Mutations in a minibinder against a Fur family regulator

The target was a Fur family transcriptional regulator from Thermodesulfobacterium, possibly a single domain of the protein.

Target sequence: MRHGGWCWKKHGFKECGLRKTQAREALIKLLSQTEGHLTAEEIFWKLKEVLPGIGLATVYRTLELLTQLGIIKKLDFQEGKARFEFIKQEERDHHHLICKVCGKIINYPPSEEYQVLKDLTQKIEQDFDFKVETLEIQAYGVCKDCKKP

The binder was an 81-residue helical miniprotein.

Starting design: SEDDEPVSDQEIEDFYEVVRSFHTMMRIIIQAQGLSSQESMEKLRDKLLLGFFGMTYEEFRRLVRRFLKAEKFRRMVENIQ

Predicted complex (target, then binder):
């Protein structure tokens, strides 16, 4: 049985996922900034503008992996070419702390006992003459364990 | 144990890139998918680590603890935006 930790121990980080981080990130960023559904070809040509050395095989491989992981979906609009978009979730009123080092996710208590959040909402509405329908807080930082040596 | 072994400068640079890239992808995808539940974010975290880096979250955490013992690594991760 293959143990997950054995790949990088035997082969180093570069063999086990470090390759093409720039291409993966650029592709993910492009999809996040685009409201339309993109074909692999459209993605490729847009990415070449910022990463001239990118290959089409890298684009297909990355799209396949993201689809396989359930992060994006592949759409067929009967034009003979697949298009890709993020799978969206409908979630509300959650606040999170996310450790940028270890990835720990801490649920910021979703309690009505946090009057300061209600006060912030009221202040926003008053200061900007604005109706707040949702307020979400996500904080990125370093957790207690990762601040220690 | 393996968790206490010294790490080389090359290993520090390579693992820093893993951490940086993982964080960048997490941030973008969380926003793009509209994730806001702890469960959905933890599932994404685990999928990214295994799918792109070939490691479980537990293995990743052990590596983080090991590399945080190195001053160079601690200074580098402070700059992750």
């Amino acid at each position: 049985m293959r143990h997950g930790g054995w790949c990088w121990k035997k082969h180093g980080f570069k063999e086990c996922g470090l390759r093409k981080t720039q291409a993966r990130e650029a592709l993910i960023k492009l999809l996040s900034q685009t409201e339309g559904h993109l074909t692999a070809e459209e993605i490729f040509w847009k990415l070449k503008e910022v990463l001239p050395g990118i290959g089409l095989a890298t684009v297909y491989r990355t799209l396949e992996l993201l689809t396989q992981l359930g992060i994006i979906k592949k759409l067929d609009f009967q034009e003979g070419k697949a298009r890709f978009e993020f799978i969206k979730q409908e979630e509300r009123d959650h606040h999170h702390l996310i450790c940028k080092v270890c990835g720990k996710i801490i649920n910021y208590p979703p309690s009505e006992e946090y009057q300061v959040l209600k006060d912030l909402t009221q202040k926003i509405e008053q200061d900007f003459d604005f109706k707040v329908e949702t307020l979400e807080i996500q904080a990125y930082g370093v957790c207690k364990d990762c601040k220690k040596p | 144990s393996e968790d206490d072994e010294p790490v080389s400068d090359q290993e520090i640079e390579d693992f820093y890139e893993v951490v940086r890239s993982f964080h960048t992808m997490m941030r973008i995808i969380i926003q793009a998918q509209g994730l806001s539940s702890q469960e959905s974010m933890e599932k994404l975290r685990d999928k990214l680590l295994l799918g792109f880096f070939g490691m479980t979250y537990e293995e990743f955490r052990r590596l983080v603890r090991r590399f945080l013992k190195a001053e160079k690594f601690r200074r580098m991760v402070e700059n992750i935006q």

The target's site centred on a helical face bearing charged R24, E25 and K29 beside nonpolar I28, L65, L66 and L69, bordered by I71, F86 and a loop containing W8 and F13. The starting design also reached target H96 and the stretch from K100 to I105.

All structures and binding effects here were computed, reflecting a model's judgement of the interface rather than any measurement. Each candidate was built on the best design so far, the incumbent, initially the starting design. Below, target residues are labelled as such, and all others are the binder's.

1. The first candidate carried F22H and F60H. F22 in helix 1 had rested on target G103, and F60 in helix 3 on target C102. Incorporating them was predicted to leave affinity about the same, and the incumbent stayed. H22 had no lasting contact, while H60 kept target C102 and hydrogen-bonded to the backbone of target V101. The loss and gain may have cancelled.

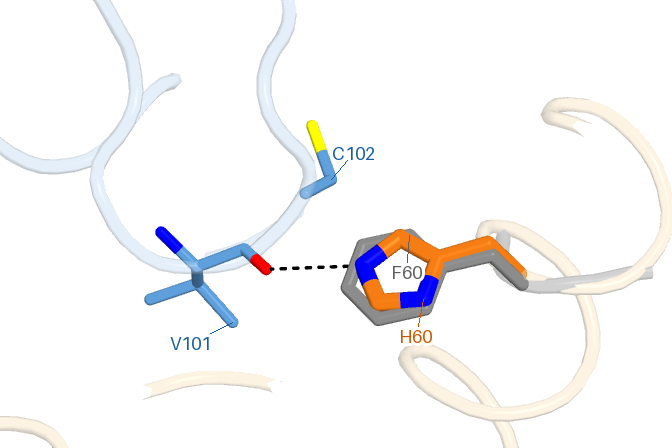
F60H beside target V101 and C102, with the old side chain gray, the new one orange and target residues blue. Here and below, any dashes link polar atoms that lie close in one sampled model; some don't hold up in repeat predictions, and the text doesn't count them.

2. Next came M41L and L63I. M41 in helix 2 had lain against target H96 and I105, and L63 in helix 3 against target W8 and F13. Predicted standing against the incumbent: a match, so neither was kept. L41 held both partners and I63 only target W8. Exchanging similarly sized hydrophobic residues apparently mattered little.

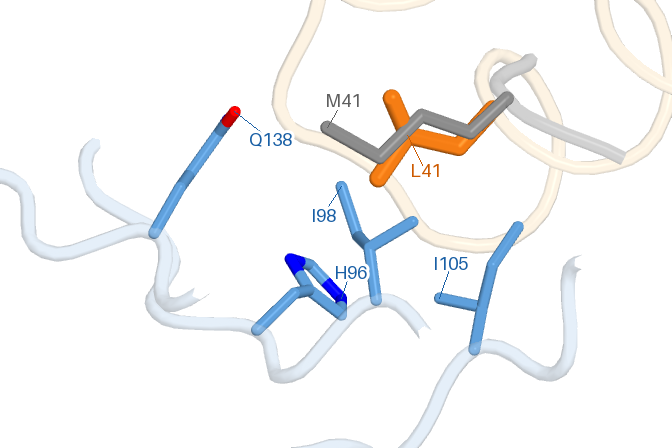
M41L with target H96, I98, I105 and Q138.

3. E17D was paired with L48K. E17 in helix 1 had touched target L18 and hydrogen-bonded to target T21, close to the like charge of target E25. L48 in helix 2 had grazed target I71. Per the model, binding moved downward, and the pair was dropped. The binder shifted, the shorter D17 kept only target L18, and K48 met target L69. Placing a charge against that nonpolar patch may have been costly.

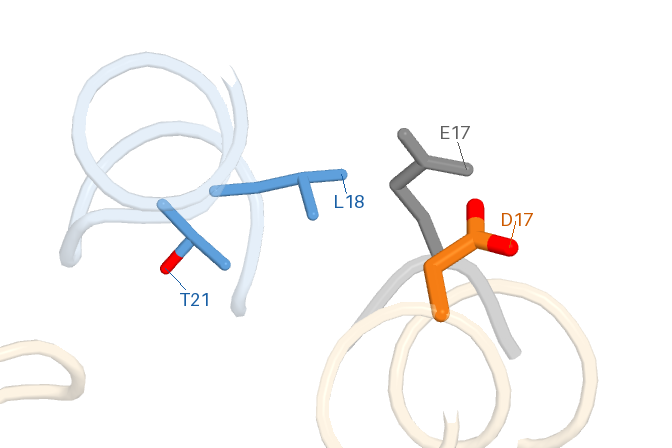
E17D with target L18 and T21.

4. This candidate combined E17Q, at the same glutamate, with E78I in helix 4, where the backbone had hydrogen-bonded to target K100. It was flagged as probably indistinguishable from the incumbent in predicted binding and set aside. Q17 only brushed target L18, and I78 made no stable contact. Neither glutamate's hydrogen bond seemed essential.

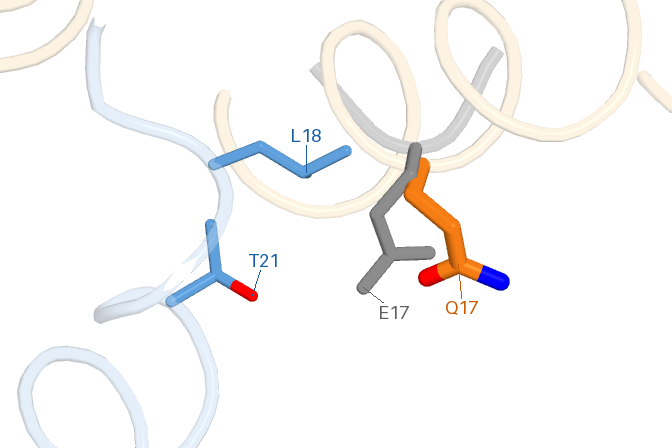
E17Q with target L18 and T21.

5. M41L returned, with I80L. M41 had touched target H96 and I105, while I80, near the C-terminus, had met target K100 through packing and a backbone hydrogen bond. Predicted binding stayed put, as did the incumbent. Both leucines reproduced the old contacts, suggesting again that the exact hydrophobic shape at position 41 was unimportant.

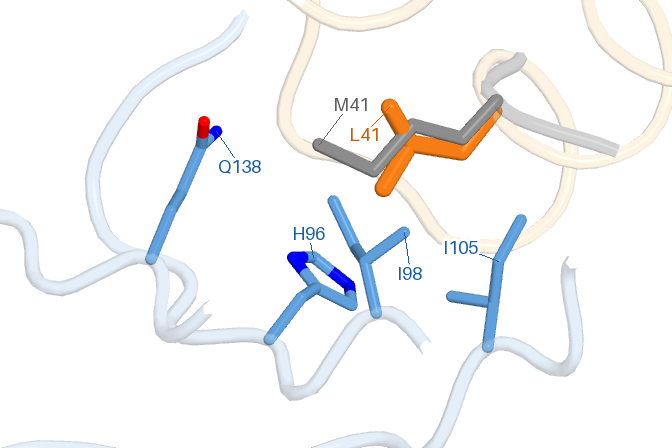
M41L among target H96, I98, I105 and Q138.

6. F22K and Y57L followed. F22 had rested on target G103, and Y57 in helix 3 had hydrogen-bonded to the backbone of target C102. Incorporating them was predicted to reduce affinity sharply, and they were discarded. The model could not place this binder reliably, so contacts offered no explanation. Losing both aromatic rings might have disturbed the fold or its docking.

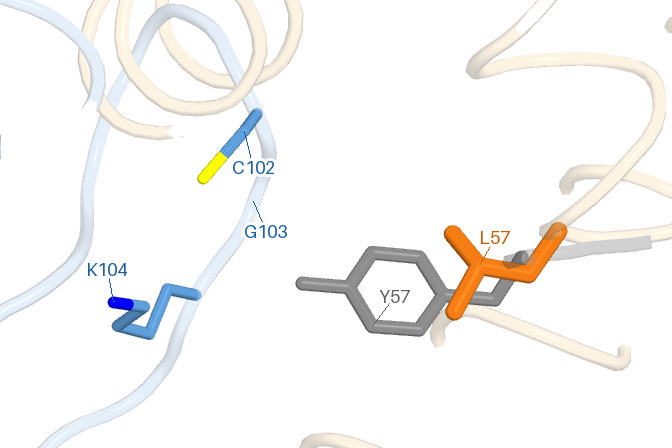
Y57L, laid onto the earlier design's pose, with target C102, G103 and K104.

7. The mutations were A32K and S37G. A32 in helix 1 had sat against target S32 and F86, with a backbone hydrogen bond to target K88. S37, in the following loop, had hydrogen-bonded to target E91. Predicted standing: ahead of the incumbent, which this candidate replaced. K32 kept the packing but not the hydrogen bond, and G37 let go of the target. Elsewhere M25 gained target R24 and E25, and Q33 bonded to the backbone of target G70. A more flexible loop may have let helix 1 settle, though the two mutations' effects were not separated.

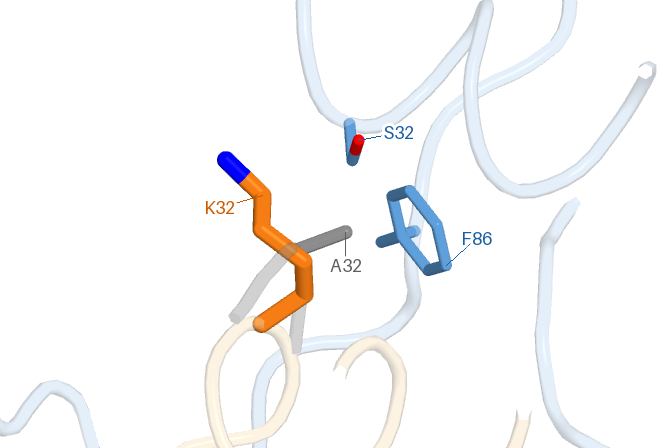
A32K with target S32 and F86.

8. F52Y was tried with R66E. F52 in helix 2 had nestled among target R24, L65, L66 and L69, with a backbone hydrogen bond to target R24. R66 in helix 3 had lain on target W8, near target K9. Modelled binding moved steeply downward, and the incumbent stayed. Y52 lost target L69, and E66 had no lasting partner. A hydroxyl may have suited the leucine-lined pocket poorly, or losing the contact with target W8 may have hurt.

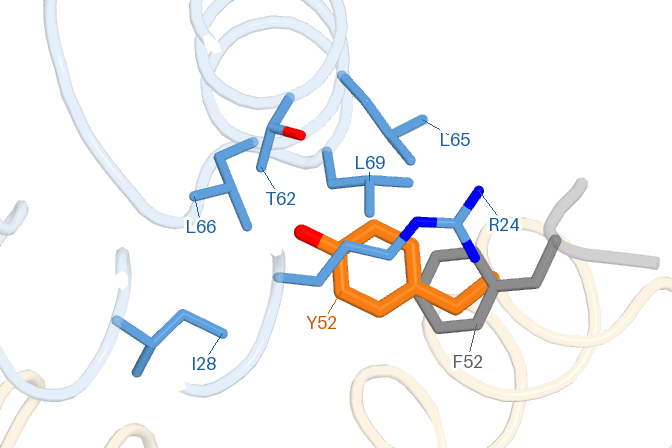
F52Y with target R24, I28, T62, L65, L66 and L69.

9. Next were L48G and Q81R. L48 had by now been packing on target I71, while the terminal Q81 had no regular contact. The candidate was flagged as probably far looser than the incumbent in the model and dropped. G48 only grazed target L69, F52 lost that same leucine, and R81 stayed free. Glycine plausibly removed hydrophobic cover and destabilised helix 2.

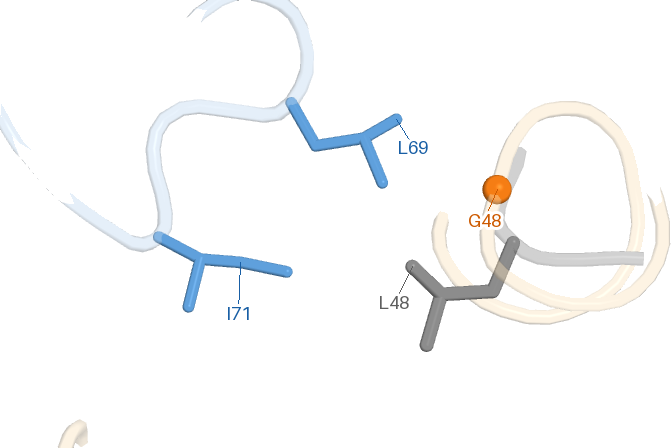
L48G with target L69 and I71.

10. S21N came with L63G. S21 in helix 1 had touched target T21 and hydrogen-bonded to target E25, and L63 had lain against target W6 and W8. Predicted binding went down greatly, and neither was retained. N21 kept both contacts and added a bond to the backbone of target T21, but M25 lost target R24 and E25. G63 scarcely reached target W6. Crowding by asparagine, or a cavity and weaker helix from glycine, could have been responsible.

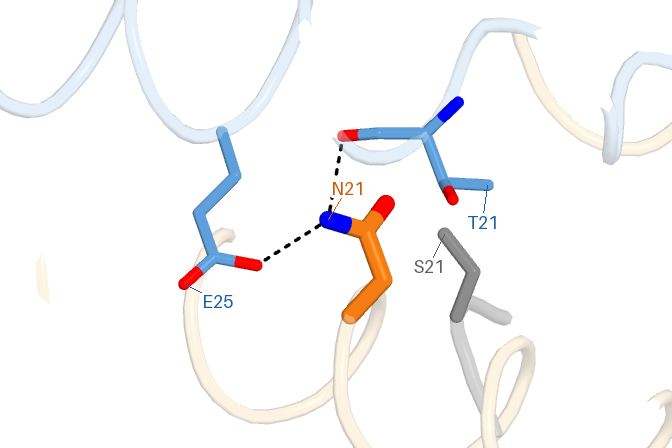
S21N with target T21 and E25.

11. This candidate carried E5A and F52D. E5, in the N-terminal loop, had formed a salt bridge with target K9, and F52 had occupied the leucine-lined pocket. Incorporating them was expected to cut affinity severely, so the incumbent stood. A5 disengaged. D52 formed a salt bridge with target R24 and a hydrogen bond to target T21, but left the leucines. The polar bonds probably could not repay the lost burial of the ring, although E5A also removed a charge pair.

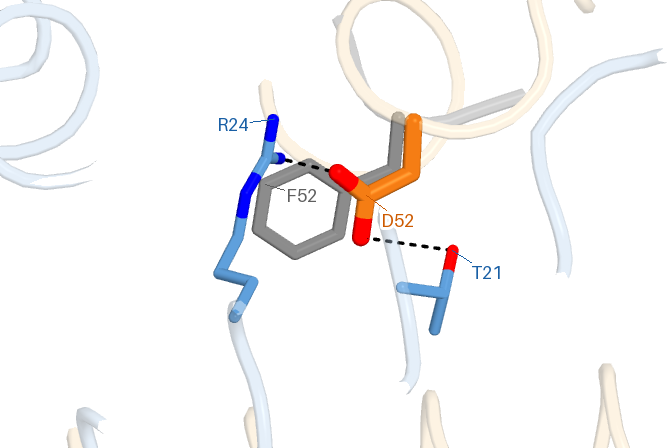
F52D with target T21 and R24, the old binder laid onto the new pose.

12. D14M and I29F both lay in helix 1. D14 had touched target F13 and L18, and I29 target I28 and I71. Predicted standing: far behind the incumbent, which remained. M14 kept only target F13, while F29 additionally reached target L66 and F86. However, S21 lost its bond to target E25 and F15 left target F13. The larger side chains may have pushed the helix out of its seat.

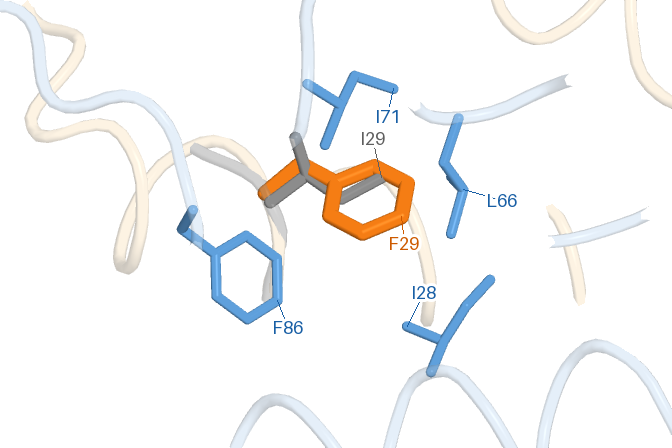
I29F with target I28, L66, I71 and F86, the old binder laid onto the new pose.

13. E17R was joined by I28L. E17 had touched target L18 near acidic target E25, and the binder's I28, also in helix 1, had met target I28 and K29. Per the model, binding moved downward, and the pair was not kept. Both new residues preserved the packing, but Q33 lost its bond to target G70. Reversing the charge should have eased repulsion, so the contacts did not clearly explain the decline.

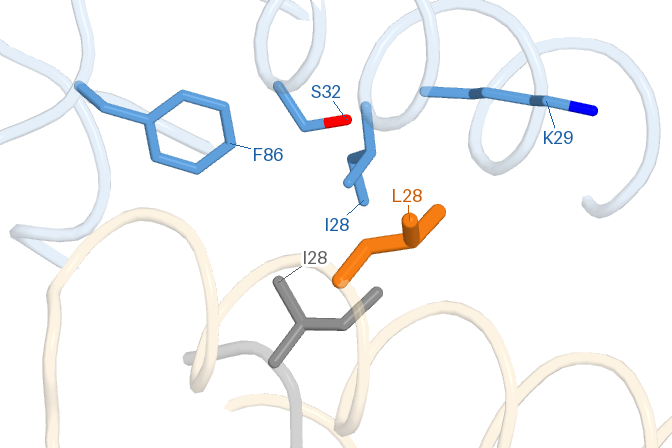
I28L with target I28, K29, S32 and F86.

14. D3L and G51F came next. D3 in the N-terminal loop had brushed target W6, and G51 in helix 2 had skimmed target L65 and L69. The candidate was flagged as probably looser in predicted binding, leaving the incumbent in place. L3 found no partner, while F51 lay on target L69. The added ring may have crowded the neighbouring F52, though the contacts did not show this.

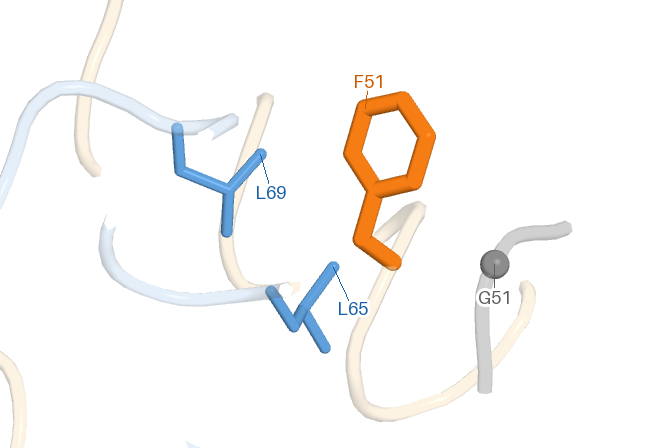
G51F with target L65 and L69.

15. The pair was V18L and E42K. V18 in helix 1 had touched target F13 and L18, while E42 in helix 2 had no consistent contact. Predicted binding went up, and this became the incumbent. The binder's L18 kept target F13, K42 just reached target I105, and S21 gained a hydrogen bond to target T21. Leucine favors helices more than valine does and may have steadied helix 1, but neither mutation was tested alone.

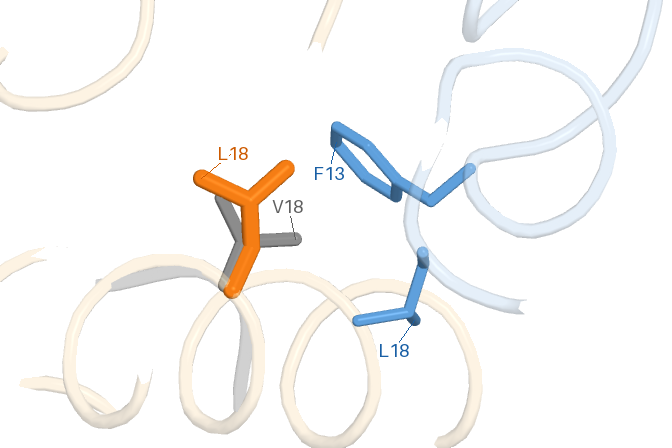
V18L with target F13 and L18, the old binder laid onto the new pose.

16. L50F was combined with R66Y. L50 in helix 2 had stayed clear of the target, and R66 had lain on target W8 near the like charge of target K9. Incorporating them was predicted to leave affinity essentially unchanged, and neither went forward. F50 remained out of contact and Y66 kept target W8, while S21 lost target T21. Position 66 apparently did not need a positive charge.

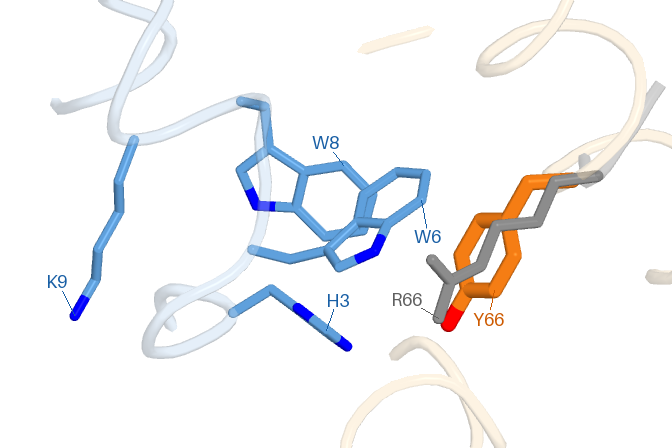
R66Y with target H3, W6, W8 and K9.

17. K32A, a reversion, came with Y57L. K32 had touched target S32 and F86, close to positive target K88. Y57 had rested on target G103 and bonded to the backbone of target K104. Predicted standing: above the incumbent, so both were carried forward. The binder shifted, A32 kept target F86, and L57 left the interface. Q33 gained packing on target I87, and K47 on target L69. Relieving charge repulsion or releasing the tyrosine may have allowed a better fit. The failure in candidate 6 therefore likely depended on F22K or on the earlier background.

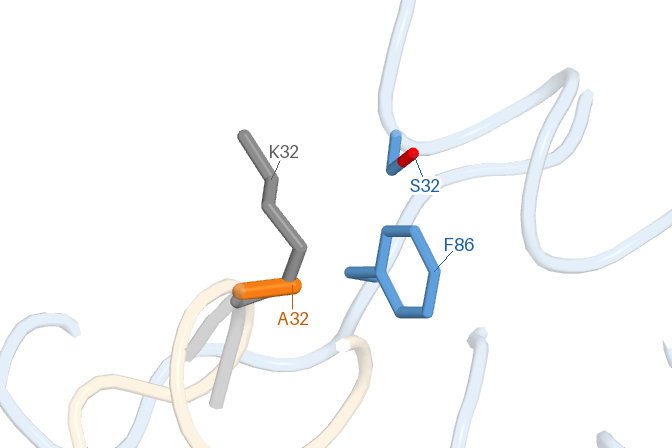
K32A with target S32 and F86.

18. I29V was paired with L68M. I29 had sat against target I28 and I71, and L68 in helix 3 had no stable contact. Modelled binding moved downward, and the incumbent held. V29 kept both partners and M68 stayed free, but K47 lost target L69 and L48 lost target I71. Valine may have underfilled its space, or methionine may have altered the binder's own packing.

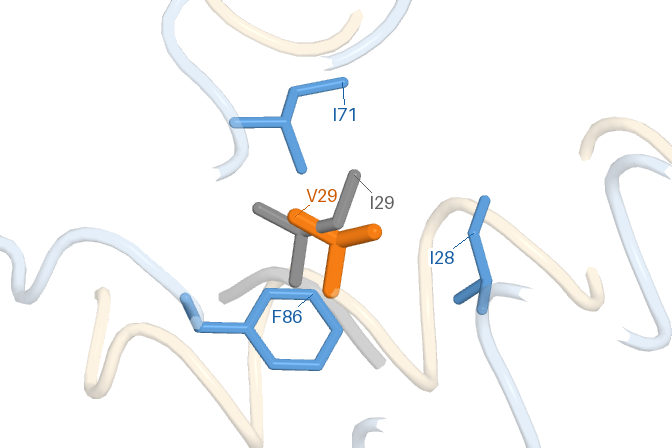
I29V with target I28, I71 and F86.

19. D14H and L48E were introduced together. D14 had touched target F13 and L18, and L48 target I71. The model flagged the candidate as probably much looser, and it was dropped. Both new residues kept those partners, but I29 lost target I28, and Q33 lost its bonds to target G70 and I71. A carboxylate against a nonpolar side chain plausibly unsettled this region, though H14 may have contributed.

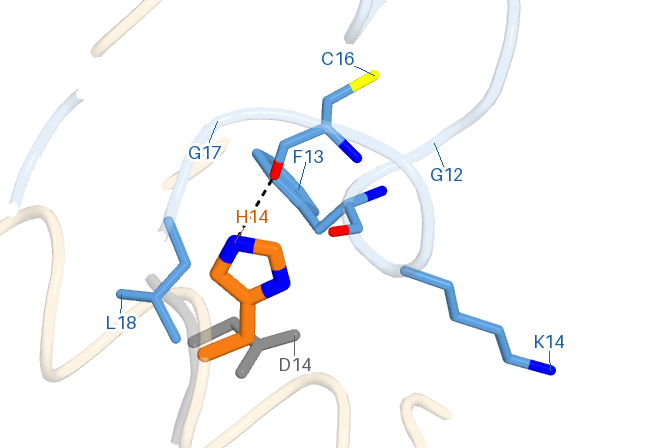
D14H with target G12, F13, K14, C16, G17 and L18.

The best design overall was candidate 17, which differed from the start by V18L, S37G, E42K and Y57L. It had a confidently modelled interface and was predicted to bind far better than the starting design.

Final sequence: SEDDEPVSDQEIEDFYELVRSFHTMMRIIIQAQGLSGQESMKKLRDKLLLGFFGMTLEEFRRLVRRFLKAEKFRRMVENIQ

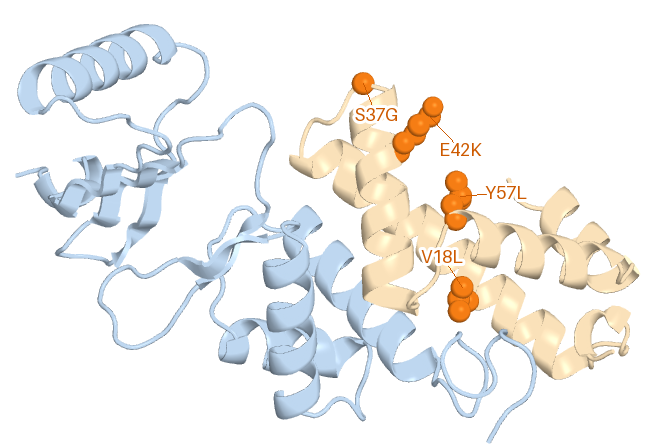
The final complex, with the target pale blue, the binder pale orange and side chains that differ from the start as orange spheres.

The predictions favored a hydrophobic centre with polar edges, although paired mutations left each position's role an inference. M25, I28 and I29 covered target I28 and its neighbours, with isoleucine at 29 faring better than a larger or smaller residue. F52 filled the pocket of target R24, L65, L66 and L69, L48 covered target I71, and a small A32 sufficed against target F86. Around them, R20 and S21 paired with target E25, Q33 bonded to the backbone of target G70, I71, I87 and Q89, and K47 to that of target L69. D14 and F15 met target F13, and aliphatic L63 met target W6. The early contacts with target H96 and K100 to I105 appeared dispensable.

The predictions also favored keeping charge away from position 48, polar groups away from 52, glycine out of 48 and 63, and extra bulk off 14 and 51. Added contacts at a mutated residue did not by themselves signal better predicted binding.